User: The target is the integration host factor-like helix-two turn-helix domain-containing protein.

Target sequence: MVLKDLSDEDRAKARAKALEARTRRASIKNEFATGNLTISQILELVPSDEAVGRLRVGELLEALPGVGTVRASTIMHKLGISESRRMRGLGRKQKNALTEYFSTDSKSNSRAR

Starting antibody Fv, with heavy (HC) and light (LC) chains each numbered sequentially: VH: EVQLVQSGAEVKKPGASVKVSCKASGYTLTDDYMYWVRQAPGQGLEWIGEIFTDSGETNFNEKFKSRATLTVDTSTSTAYLELSSLRSEDTAVYYCARGDYYEYWGQGTLVTVSS VL: DIQMTQSPSSLSASVGDRVTITCKASQNIKKYLAWFQQKPGKAPKGLIRSASILQSGVPSRFSGSGSGTDFTLTISSLQPEDFATYYCQQRKDDVPTFGQGTKVEIK

A model of the two together, with the target as the first chain:
């Protein structure tokens, strides 16, 4: 049972938590885009970071310079990852494919930074 | 061929719990989402929640979060929705669905909640 | 939650008619929109994913368009088996939400 005062406080907490999650995801995307985090390091965050786990794989890829919606979709199709899939929903084969793609992708300079 | 077969209709009293099963065949329940959606009589579709079969991680519509539990038994390829503290407005057909794009649906389970 | 509003709530049409159903999102959902068909007493069936991509086995008379907040499902030549209720669903948020449905009836 939720008291009226707790309901108002619960709404404020939910807004703050949502903002926190959006801010965290934006930070992760930026660090990926600039090469400060590798895909492997981001994947390692998923078990302990709910905001990272809820990040769509496509949105993470779109953070890279020169990768828009079409290119992100093409990469994901090649790797067997559906357009809707979030980081927390990647199976072991998909994680390996994603890691391997970025370890050999000469078209991206994100890691060189 | 992928099939989802749900448990039979249930009649419950207010305050009780119900556990609906959804047995998958034609594939292994791994690396995939199972979704639960309900439909009250004469009403539209309402999303309840999801479970990722590999990790067991769940996500719920806030409306159900305190009363719903999703589980998967990989040894029997069966997903479960348990809904507690039932109310008359919980009377609905409950569906399971699988795949990122809801490619496969169970036949639905009618749960009737009445005194 | 992102609210999805369908128009019209119901319509009457004849076989062969072109039918257009719209779905408006309360905020930008990019292309993360799906369309479903449901016949009485049956589970929903996926028609379209990602706003415009037909699901496997869906006849080509169905098409979807739109991005952002405004989306359209079109049936180019209505067939007897198309009399059903149609739902849109946003998948942008962690919690998907459905539109209220559009019932397509025989005129």
């Amino acid at each position: 049972m939720v008291l009226k005062d707790l309901s108002d406080e619960d709404r404020a907490k939910a807004r703050a938590k949502a903002l926190e999650a959006r801010t965290r995801r934006a930070s992760i995307k930026n660090e990926f885009a600039t090469g400060n985090l590798t895909i492997s390091q981001i994947l390692e965050l998923v078990p302990s970071d709910e905001a990272v786990g809820r990040l769509r794989v496509g949105e993470l890829l779109e953070a890279l310079p020169g990768v828009g919606t079409v290119r992100a979709s093409t990469i994901m199709h090649k790797l067997g990852i559906s357009e809707s899939r979030r980081m927390r929903g990647l199976g072991r084969k998909q994680k390996n494919a994603l890691t391997e793609y970025f370890s050999t992708d000469s078209k991206s300079n994100s890691r060189a930074r | 061929e992928v099939q989802l077969v749900q448990s039979g209709a249930e009649v419950k009293k207010p305050g009780a719990s119900v556990k609906v099963s959804c047995k998958a065949s034609g594939y292994t329940l791994t690396d995939d989402y199972m979704y639960w959606v309900r439909q009250a009589p004469g009403q539209g579709l309402e999303w309840i929640g999801e479970i990722f079969t590999d990790s067991g991680e769940t996500n719920f519509n806030e409306k159900f979060k305190s009363r719903a539990t999703l589980t998967v038994d990989t040894s029997t390829s069966t997903a479960y929705l348990e809904l507690s503290s039932l109310r008359s407005e919980d009377t609905a057909v409950y569906y399971c669905a699988r795949g990122d794009y809801y490619e496969y649906w169970g036949q639905g389970t009618l749960v009737t909640v009445s005194s | 939650d992102i609210q999805m509003t369908q128009s019209p709530s119901s319509l009457s049409a004849s076989v062969g008619d072109r039918v257009t159903i719209t779905c408006k999102a309360s905020q930008n959902i990019k292309k993360y929109l799906a369309w479903f068909q449901q016949k009485p007493g049956k589970a929903p069936k996926g028609l379209i994913r990602s706003a415009s991509i037909l699901q496997s086995g869906v006849p080509s008379r169905f098409s979807g368009s739109g991005s952002g907040t405004d989306f359209t499902l079109t049936i180019s030549s209505l067939q007897p088996e198309d009399f059903a209720t149609y739902y849109c669903q946003q998948r942008k948020d962690d919690v998907p939400t459905f539109g209220q449905g559009t019932k397509v009836e025989i005129k």

All structures and binding effects here are computed rather than measured.

What happens with HC F52D and HC D100K?

Advisor: This variant is predicted to diminish binding sharply. In the parent sequence, HC F52 in CDR-H2 rests against target G89 and L90, while HC D100 in CDR-H3 hydrogen-bonds to target S82 and forms a salt bridge with R85. The variant has no reliable pose, but lost aromatic packing and a lysine facing an arginine could both contribute.

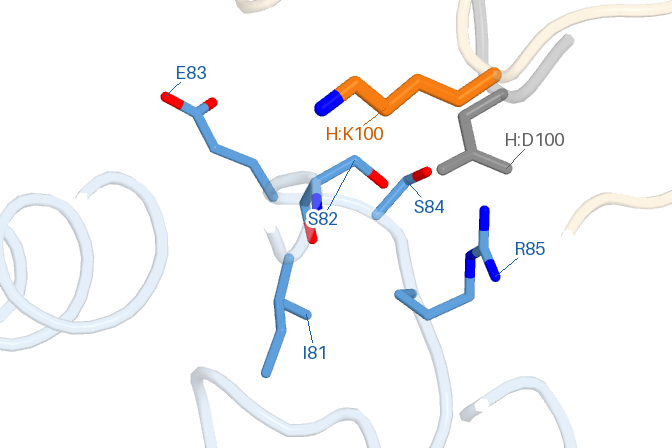
HC D100K laid onto the parent's pose near target S82 and R85, with the old side chain gray, the new one orange and target residues blue. Each close-up shows one of several predicted models, with close polar atoms joined by dashes; the text follows the consensus of the predictions, so the two can differ.

User: What about HC E57R with LC Y32K?

Advisor: The pair is predicted to diminish binding. HC E57 in CDR-H2 lies against target R88, and LC Y32 in CDR-L1 against target R56. The new contacts are uncertain, though each substitution brings positive charge toward an arginine, which suggests repulsion.

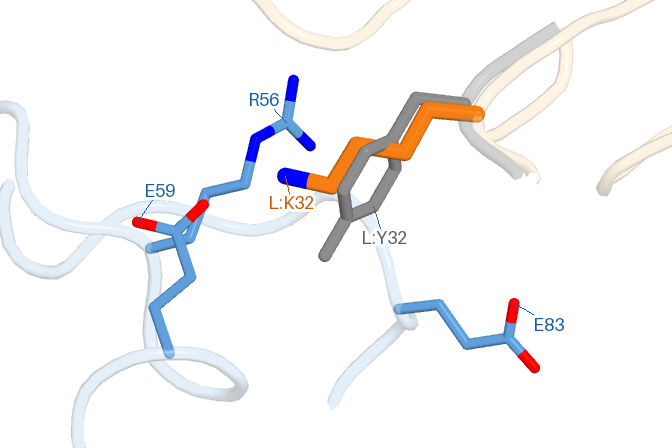
LC Y32K laid onto the parent's pose near target R56, E59 and E83.

User: And HC F52Y alone?

Advisor: It is predicted to diminish binding. Tyrosine adds only a hydroxyl to the ring touching target G89 and L90. That polar group may fit poorly in this parent's arrangement, but without a dependable pose the cause stays open.

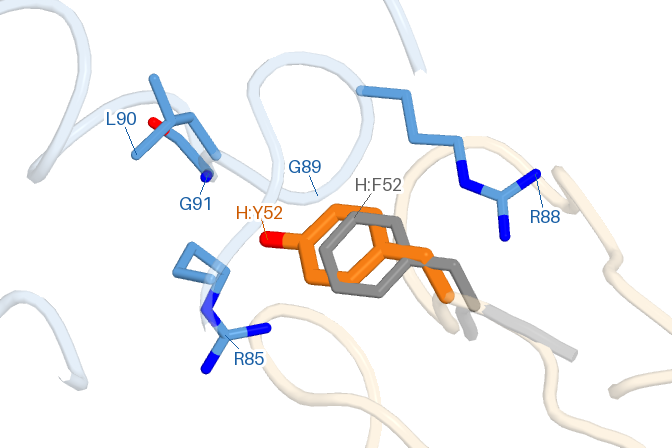
HC F52Y with target R88, G89 and L90.

User: How do LC K31R and LC D93F fare?

Advisor: Together they are predicted to diminish binding. LC K31 in CDR-L1 only grazes target T69 and E83, while LC D93 in CDR-L3 hydrogen-bonds through its backbone to target R86. The variant cannot be placed confidently. Removing an acid near that arginine may hurt, though the two effects are not separated.

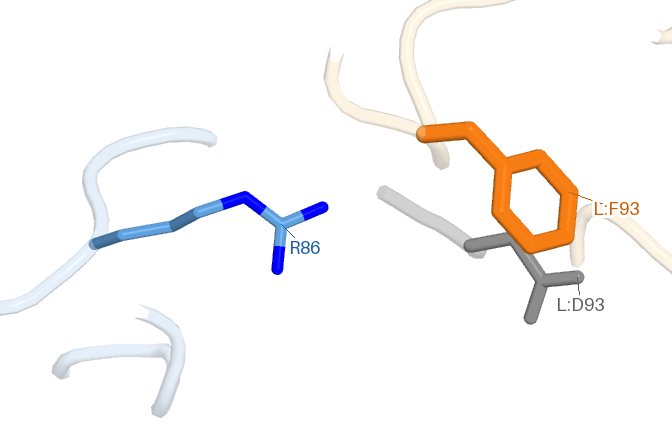
LC D93F beside target R86.

User: What do LC K30D and LC K92F do?

Advisor: They are predicted to diminish binding. LC K30 in CDR-L1 forms a salt bridge with target E59, and LC K92 in CDR-L3 brushes target R56 and R86. The new geometry is unresolved, but reversing the charge at LC position 30 plausibly turns an attraction into a repulsion.

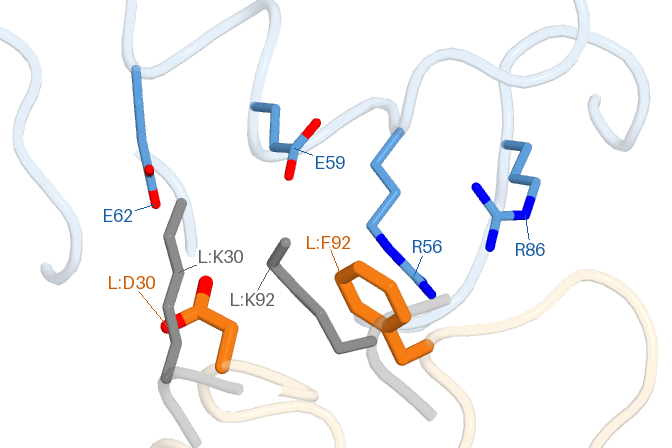
LC K92F and LC K30D with target R56, E59, E62 and R86.

User: What about LC S50F?

Advisor: This substitution is predicted to diminish binding. LC S50 in CDR-L2 hydrogen-bonds to target E83. No trustworthy pose emerges, but phenylalanine cannot supply that bond and is a bulky, nonpolar neighbour for a carboxylate.

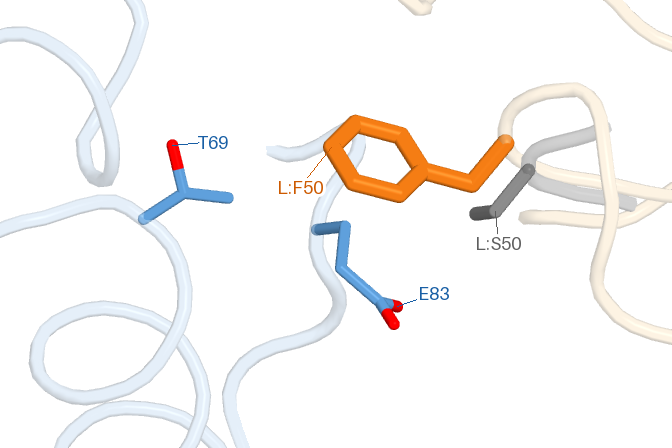
LC S50F near target T69 and E83.

User: And LC D94N?

Advisor: It is predicted to diminish binding. LC D94 in CDR-L3 forms salt bridges with target R54 and R86. Asparagine is nearly the same size but neutral, so the charge probably matters, although the new contacts are unknown.

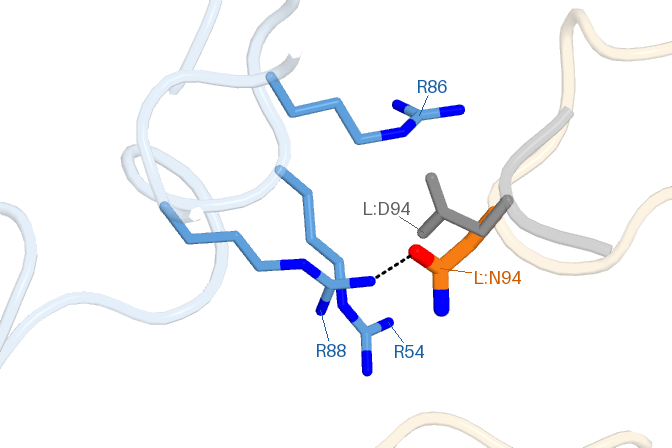
LC D94N with target R54, R86 and R88.

User: What if LC Y32T is combined with LC D94Y?

Advisor: The combination is predicted to diminish binding greatly. It removes both the ring lying on target R56 and the acid paired with target R54 and R86. Either loss could matter, and there is no reliable pose to show what replaces them.

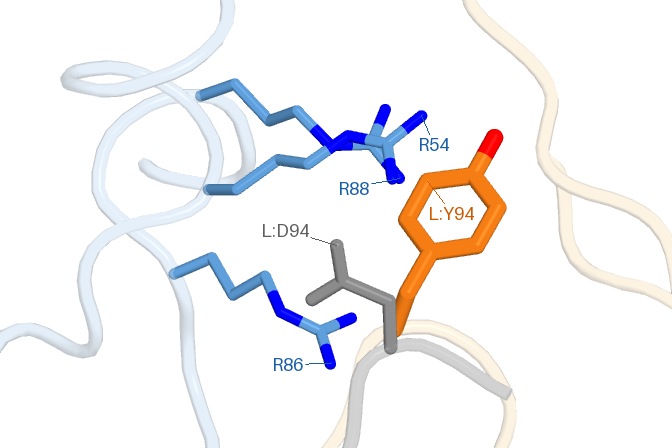
LC D94Y with target R54, R86 and R88.

User: How about HC F52Y with LC R49Y?

Advisor: This variant is predicted to diminish binding. LC R49, a framework residue, makes only glancing contact with target E83, and neither new tyrosine can be placed with confidence. HC F52Y is already unfavorable alone in this parent, so little can be inferred about LC R49Y.

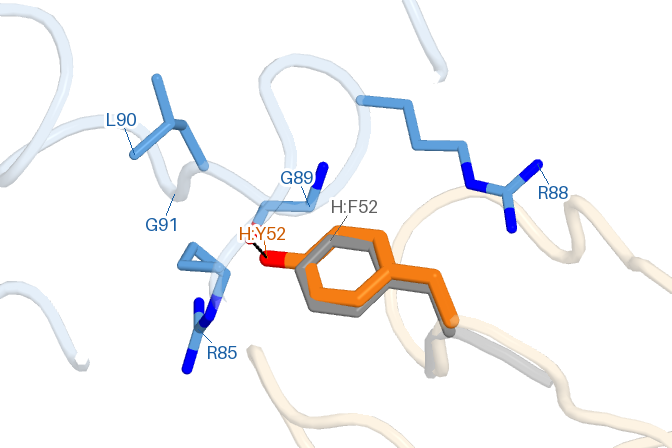
HC F52Y near target R85, R88, G89 and L90.

User: What does HC D100W do?

Advisor: It is predicted to diminish binding severely. The aspartate that bonds to target S82 and R85 gives way to a large neutral ring whose placement is uncertain. Like the earlier variant with lysine here, this suggests that the site suits a small acid.

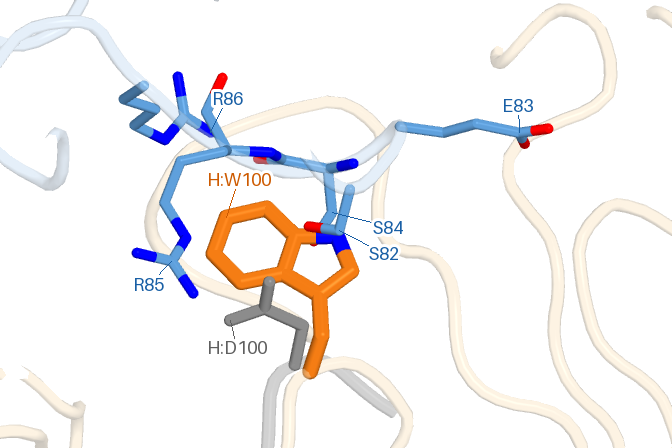
HC D100W laid onto the parent's pose near target S82, S84 and R85.

User: And LC K92E?

Advisor: This substitution is predicted to boost binding strongly, and the variant becomes the parent sequence. The lysine only skims target R56 and R86, whereas the glutamate hydrogen-bonds through its backbone to R86. LC Y32 also gains a hydrogen bond to target E59. A backbone bond needs no particular side chain, so the likely explanation is that reversing the charge lets the loop settle against the arginines.

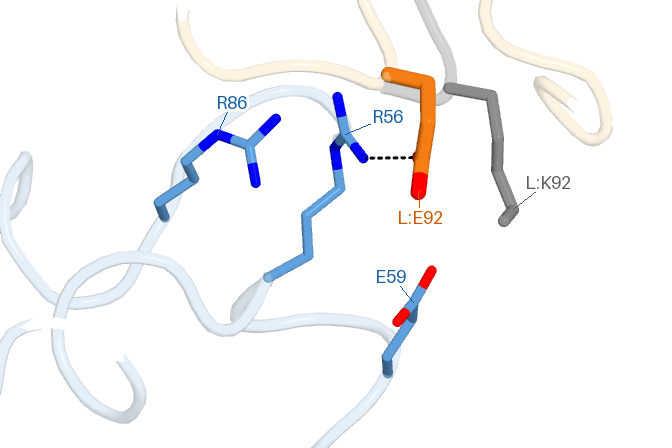
LC K92E with target R56, E59 and R86.

User: What happens on adding HC F52Y and HC Y101R?

Advisor: The pair is predicted to boost binding, and both join LC K92E in the parent sequence. HC Y52 keeps the contact with target G89, leaves L90, and now touches and hydrogen-bonds to R88. In CDR-H3, HC Y101 lies against target S82 and bonds to the E83 backbone, while its replacement hardly reaches S82.

The pose shifts, bringing HC T30 and HC D31 into hydrogen bonds with the backbone of target R92 and K93. Losses include the salt bridge from HC E50 to target R88. Since HC F52Y is unfavorable in the starting sequence, its effect may depend on the surrounding residues, and neither substitution can take the credit alone.

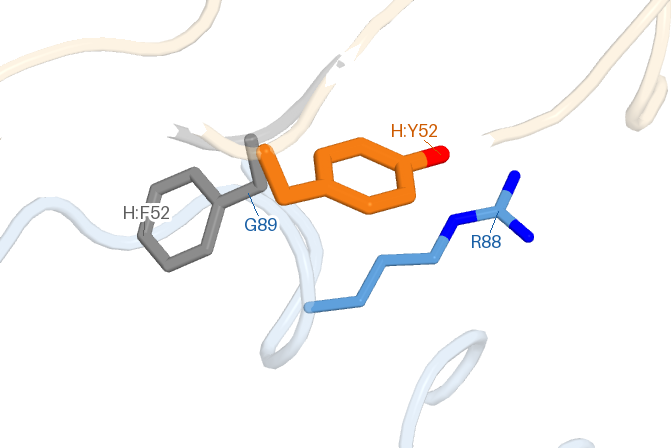
HC F52Y near target R88 and G89, with the old binder laid onto the new pose.

User: What about HC Y102F with LC R91K?

Advisor: They are predicted to diminish binding markedly. HC position 102 in CDR-H3 has no lasting target contact with either ring, and LC position 91 in CDR-L3 keeps its backbone bond to target R56. Some packing changes elsewhere, including loss of HC T30 against target R92, but the contacts do not explain so large an effect.

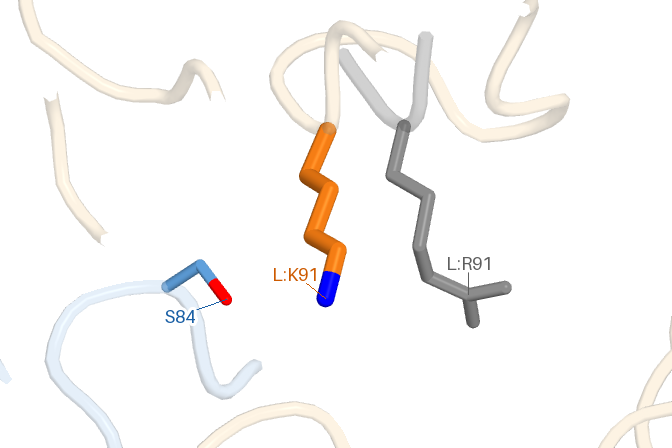
LC R91K near target S84.

User: And HC D54P?

Advisor: It is predicted to diminish binding sharply. HC D54 in CDR-H2 forms salt bridges with target R92 and K95, while proline merely touches K93. The pose shifts, and the hydrogen bonds from HC T30 and HC D31 to the target backbone disappear. Lost charge is a likely cause, perhaps compounded by proline's rigidity.

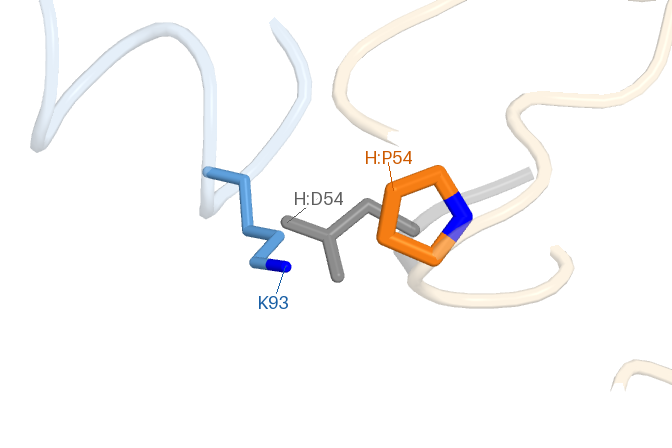
HC D54P near target K93, with the old binder laid onto the new pose.

User: How do HC D32F and LC Y32F fare?

Advisor: This variant is predicted to diminish binding greatly. HC position 32 in CDR-H1 trades a salt bridge with target R85 for packing against G80, while the LC ring stays on target R56 and S84. In the shifted pose, HC T30 and HC D31 exchange their bonds to the target backbone for others with target K93 and Q94. The lost salt bridge may matter, but its effect is not isolated.

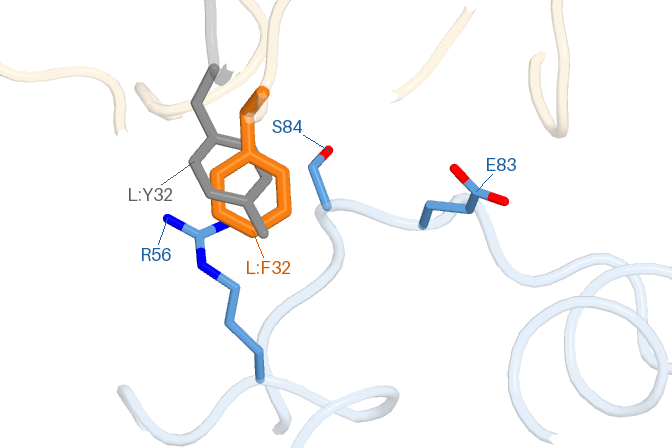
LC Y32F with target R56, E83 and S84.

User: What does HC D54A do?

Advisor: Alanine here is predicted to diminish binding strongly. It makes no stable contact in place of the salt bridges to target R92 and K95. The pose moves, and new contacts, such as HC D31 pairing with target K93, apparently fail to compensate. With alanine and proline both unfavorable, the missing carboxylate is the simplest shared explanation.

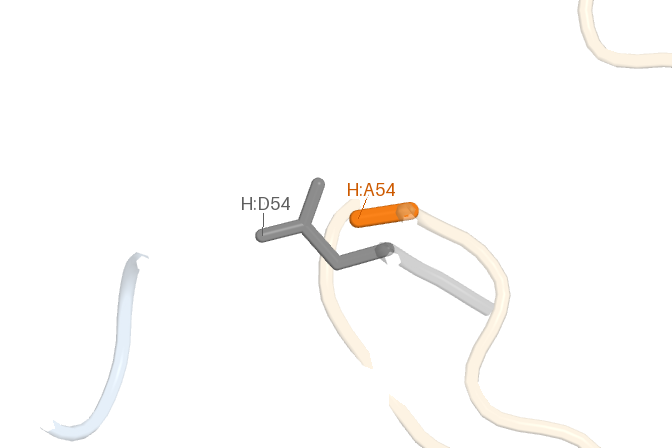
HC D54A with the old binder laid onto the new pose and no target residue close enough to draw.

User: And LC Y32F by itself?

Advisor: It is predicted to diminish binding sharply. The ring still lies on target R56 and S84, although HC T30 and HC D54 lose packing against target R92. The tyrosine shows no hydrogen bond to the target in this parent, so local contacts do not explain why its hydroxyl matters. This substitution could also account for much of the decline when paired with HC D32F.

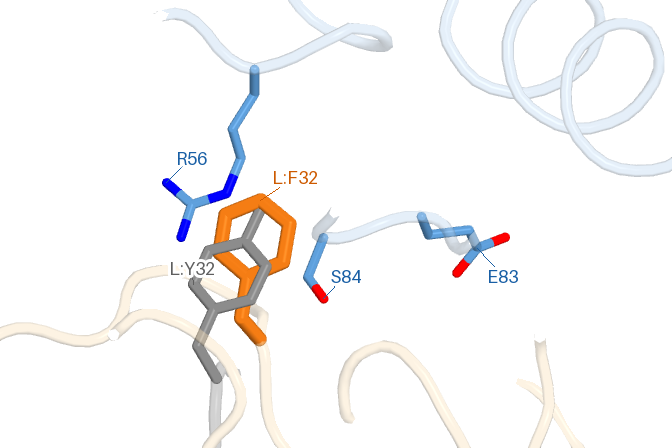
LC Y32F beside target R56, E83 and S84.

User: What about HC Y33S with LC S50F?

Advisor: Together they are predicted to diminish binding. HC position 33 in CDR-H1 swaps packing against target R85 and G89 for a hydrogen bond to R85. LC F50 touches target T69 and E83 but lacks the serine's bond to E83. That fits the earlier result for LC S50F alone, leaving the share of HC Y33S unclear.

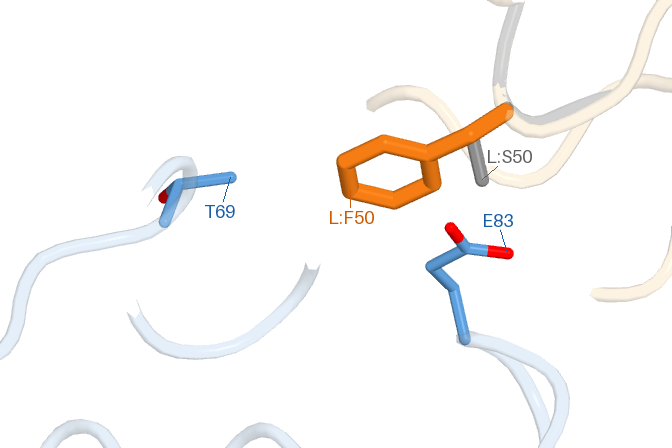
LC S50F near target T69 and E83, with the old binder laid onto the new pose.

User: Which design is best overall?

Advisor: The variant carrying LC K92E, HC F52Y and HC Y101R is predicted to boost binding greatly over the start, and its modelled interface is moderately confident.

Its sequence is: VH: EVQLVQSGAEVKKPGASVKVSCKASGYTLTDDYMYWVRQAPGQGLEWIGEIYTDSGETNFNEKFKSRATLTVDTSTSTAYLELSSLRSEDTAVYYCARGDRYEYWGQGTLVTVSS VL: DIQMTQSPSSLSASVGDRVTITCKASQNIKKYLAWFQQKPGKAPKGLIRSASILQSGVPSRFSGSGSGTDFTLTISSLQPEDFATYYCQQREDDVPTFGQGTKVEIK

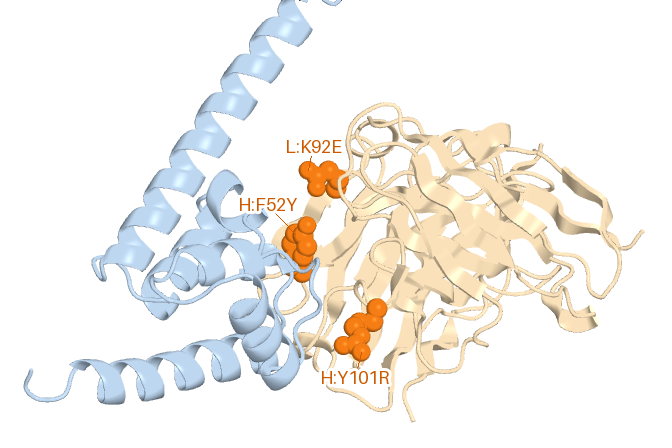
The final complex, with the target pale blue, the binder pale orange and the side chains that differ from the start as orange spheres.

User: What does this target want from a binder?

Advisor: The predictions favor acids facing its arginines and lysines. In the final model, LC E92 pairs with target R56, LC D94 with target R54 and R88, HC D54 with target R92 and K95, and HC D100 and HC D32 with target R85. Single substitutions support all of these except HC D32.

Around those charges, they favor tyrosine at LC position 32, against target R56 and S84, and a small hydrogen-bond donor at LC position 50, facing target E83. HC Y33 and HC Y52 cover target G89, though the latter tyrosine is favored only alongside HC R101 and LC E92. HC T30 and HC D31 hold the target backbone at R92 and K93.

The predictions argue against neutralizing the interface acids or putting bulky rings in place of small polar residues. Conservative substitutions also call for caution, since LC Y32F and the pairing of HC Y102F with LC R91K are both predicted to diminish binding sharply while keeping their direct contacts.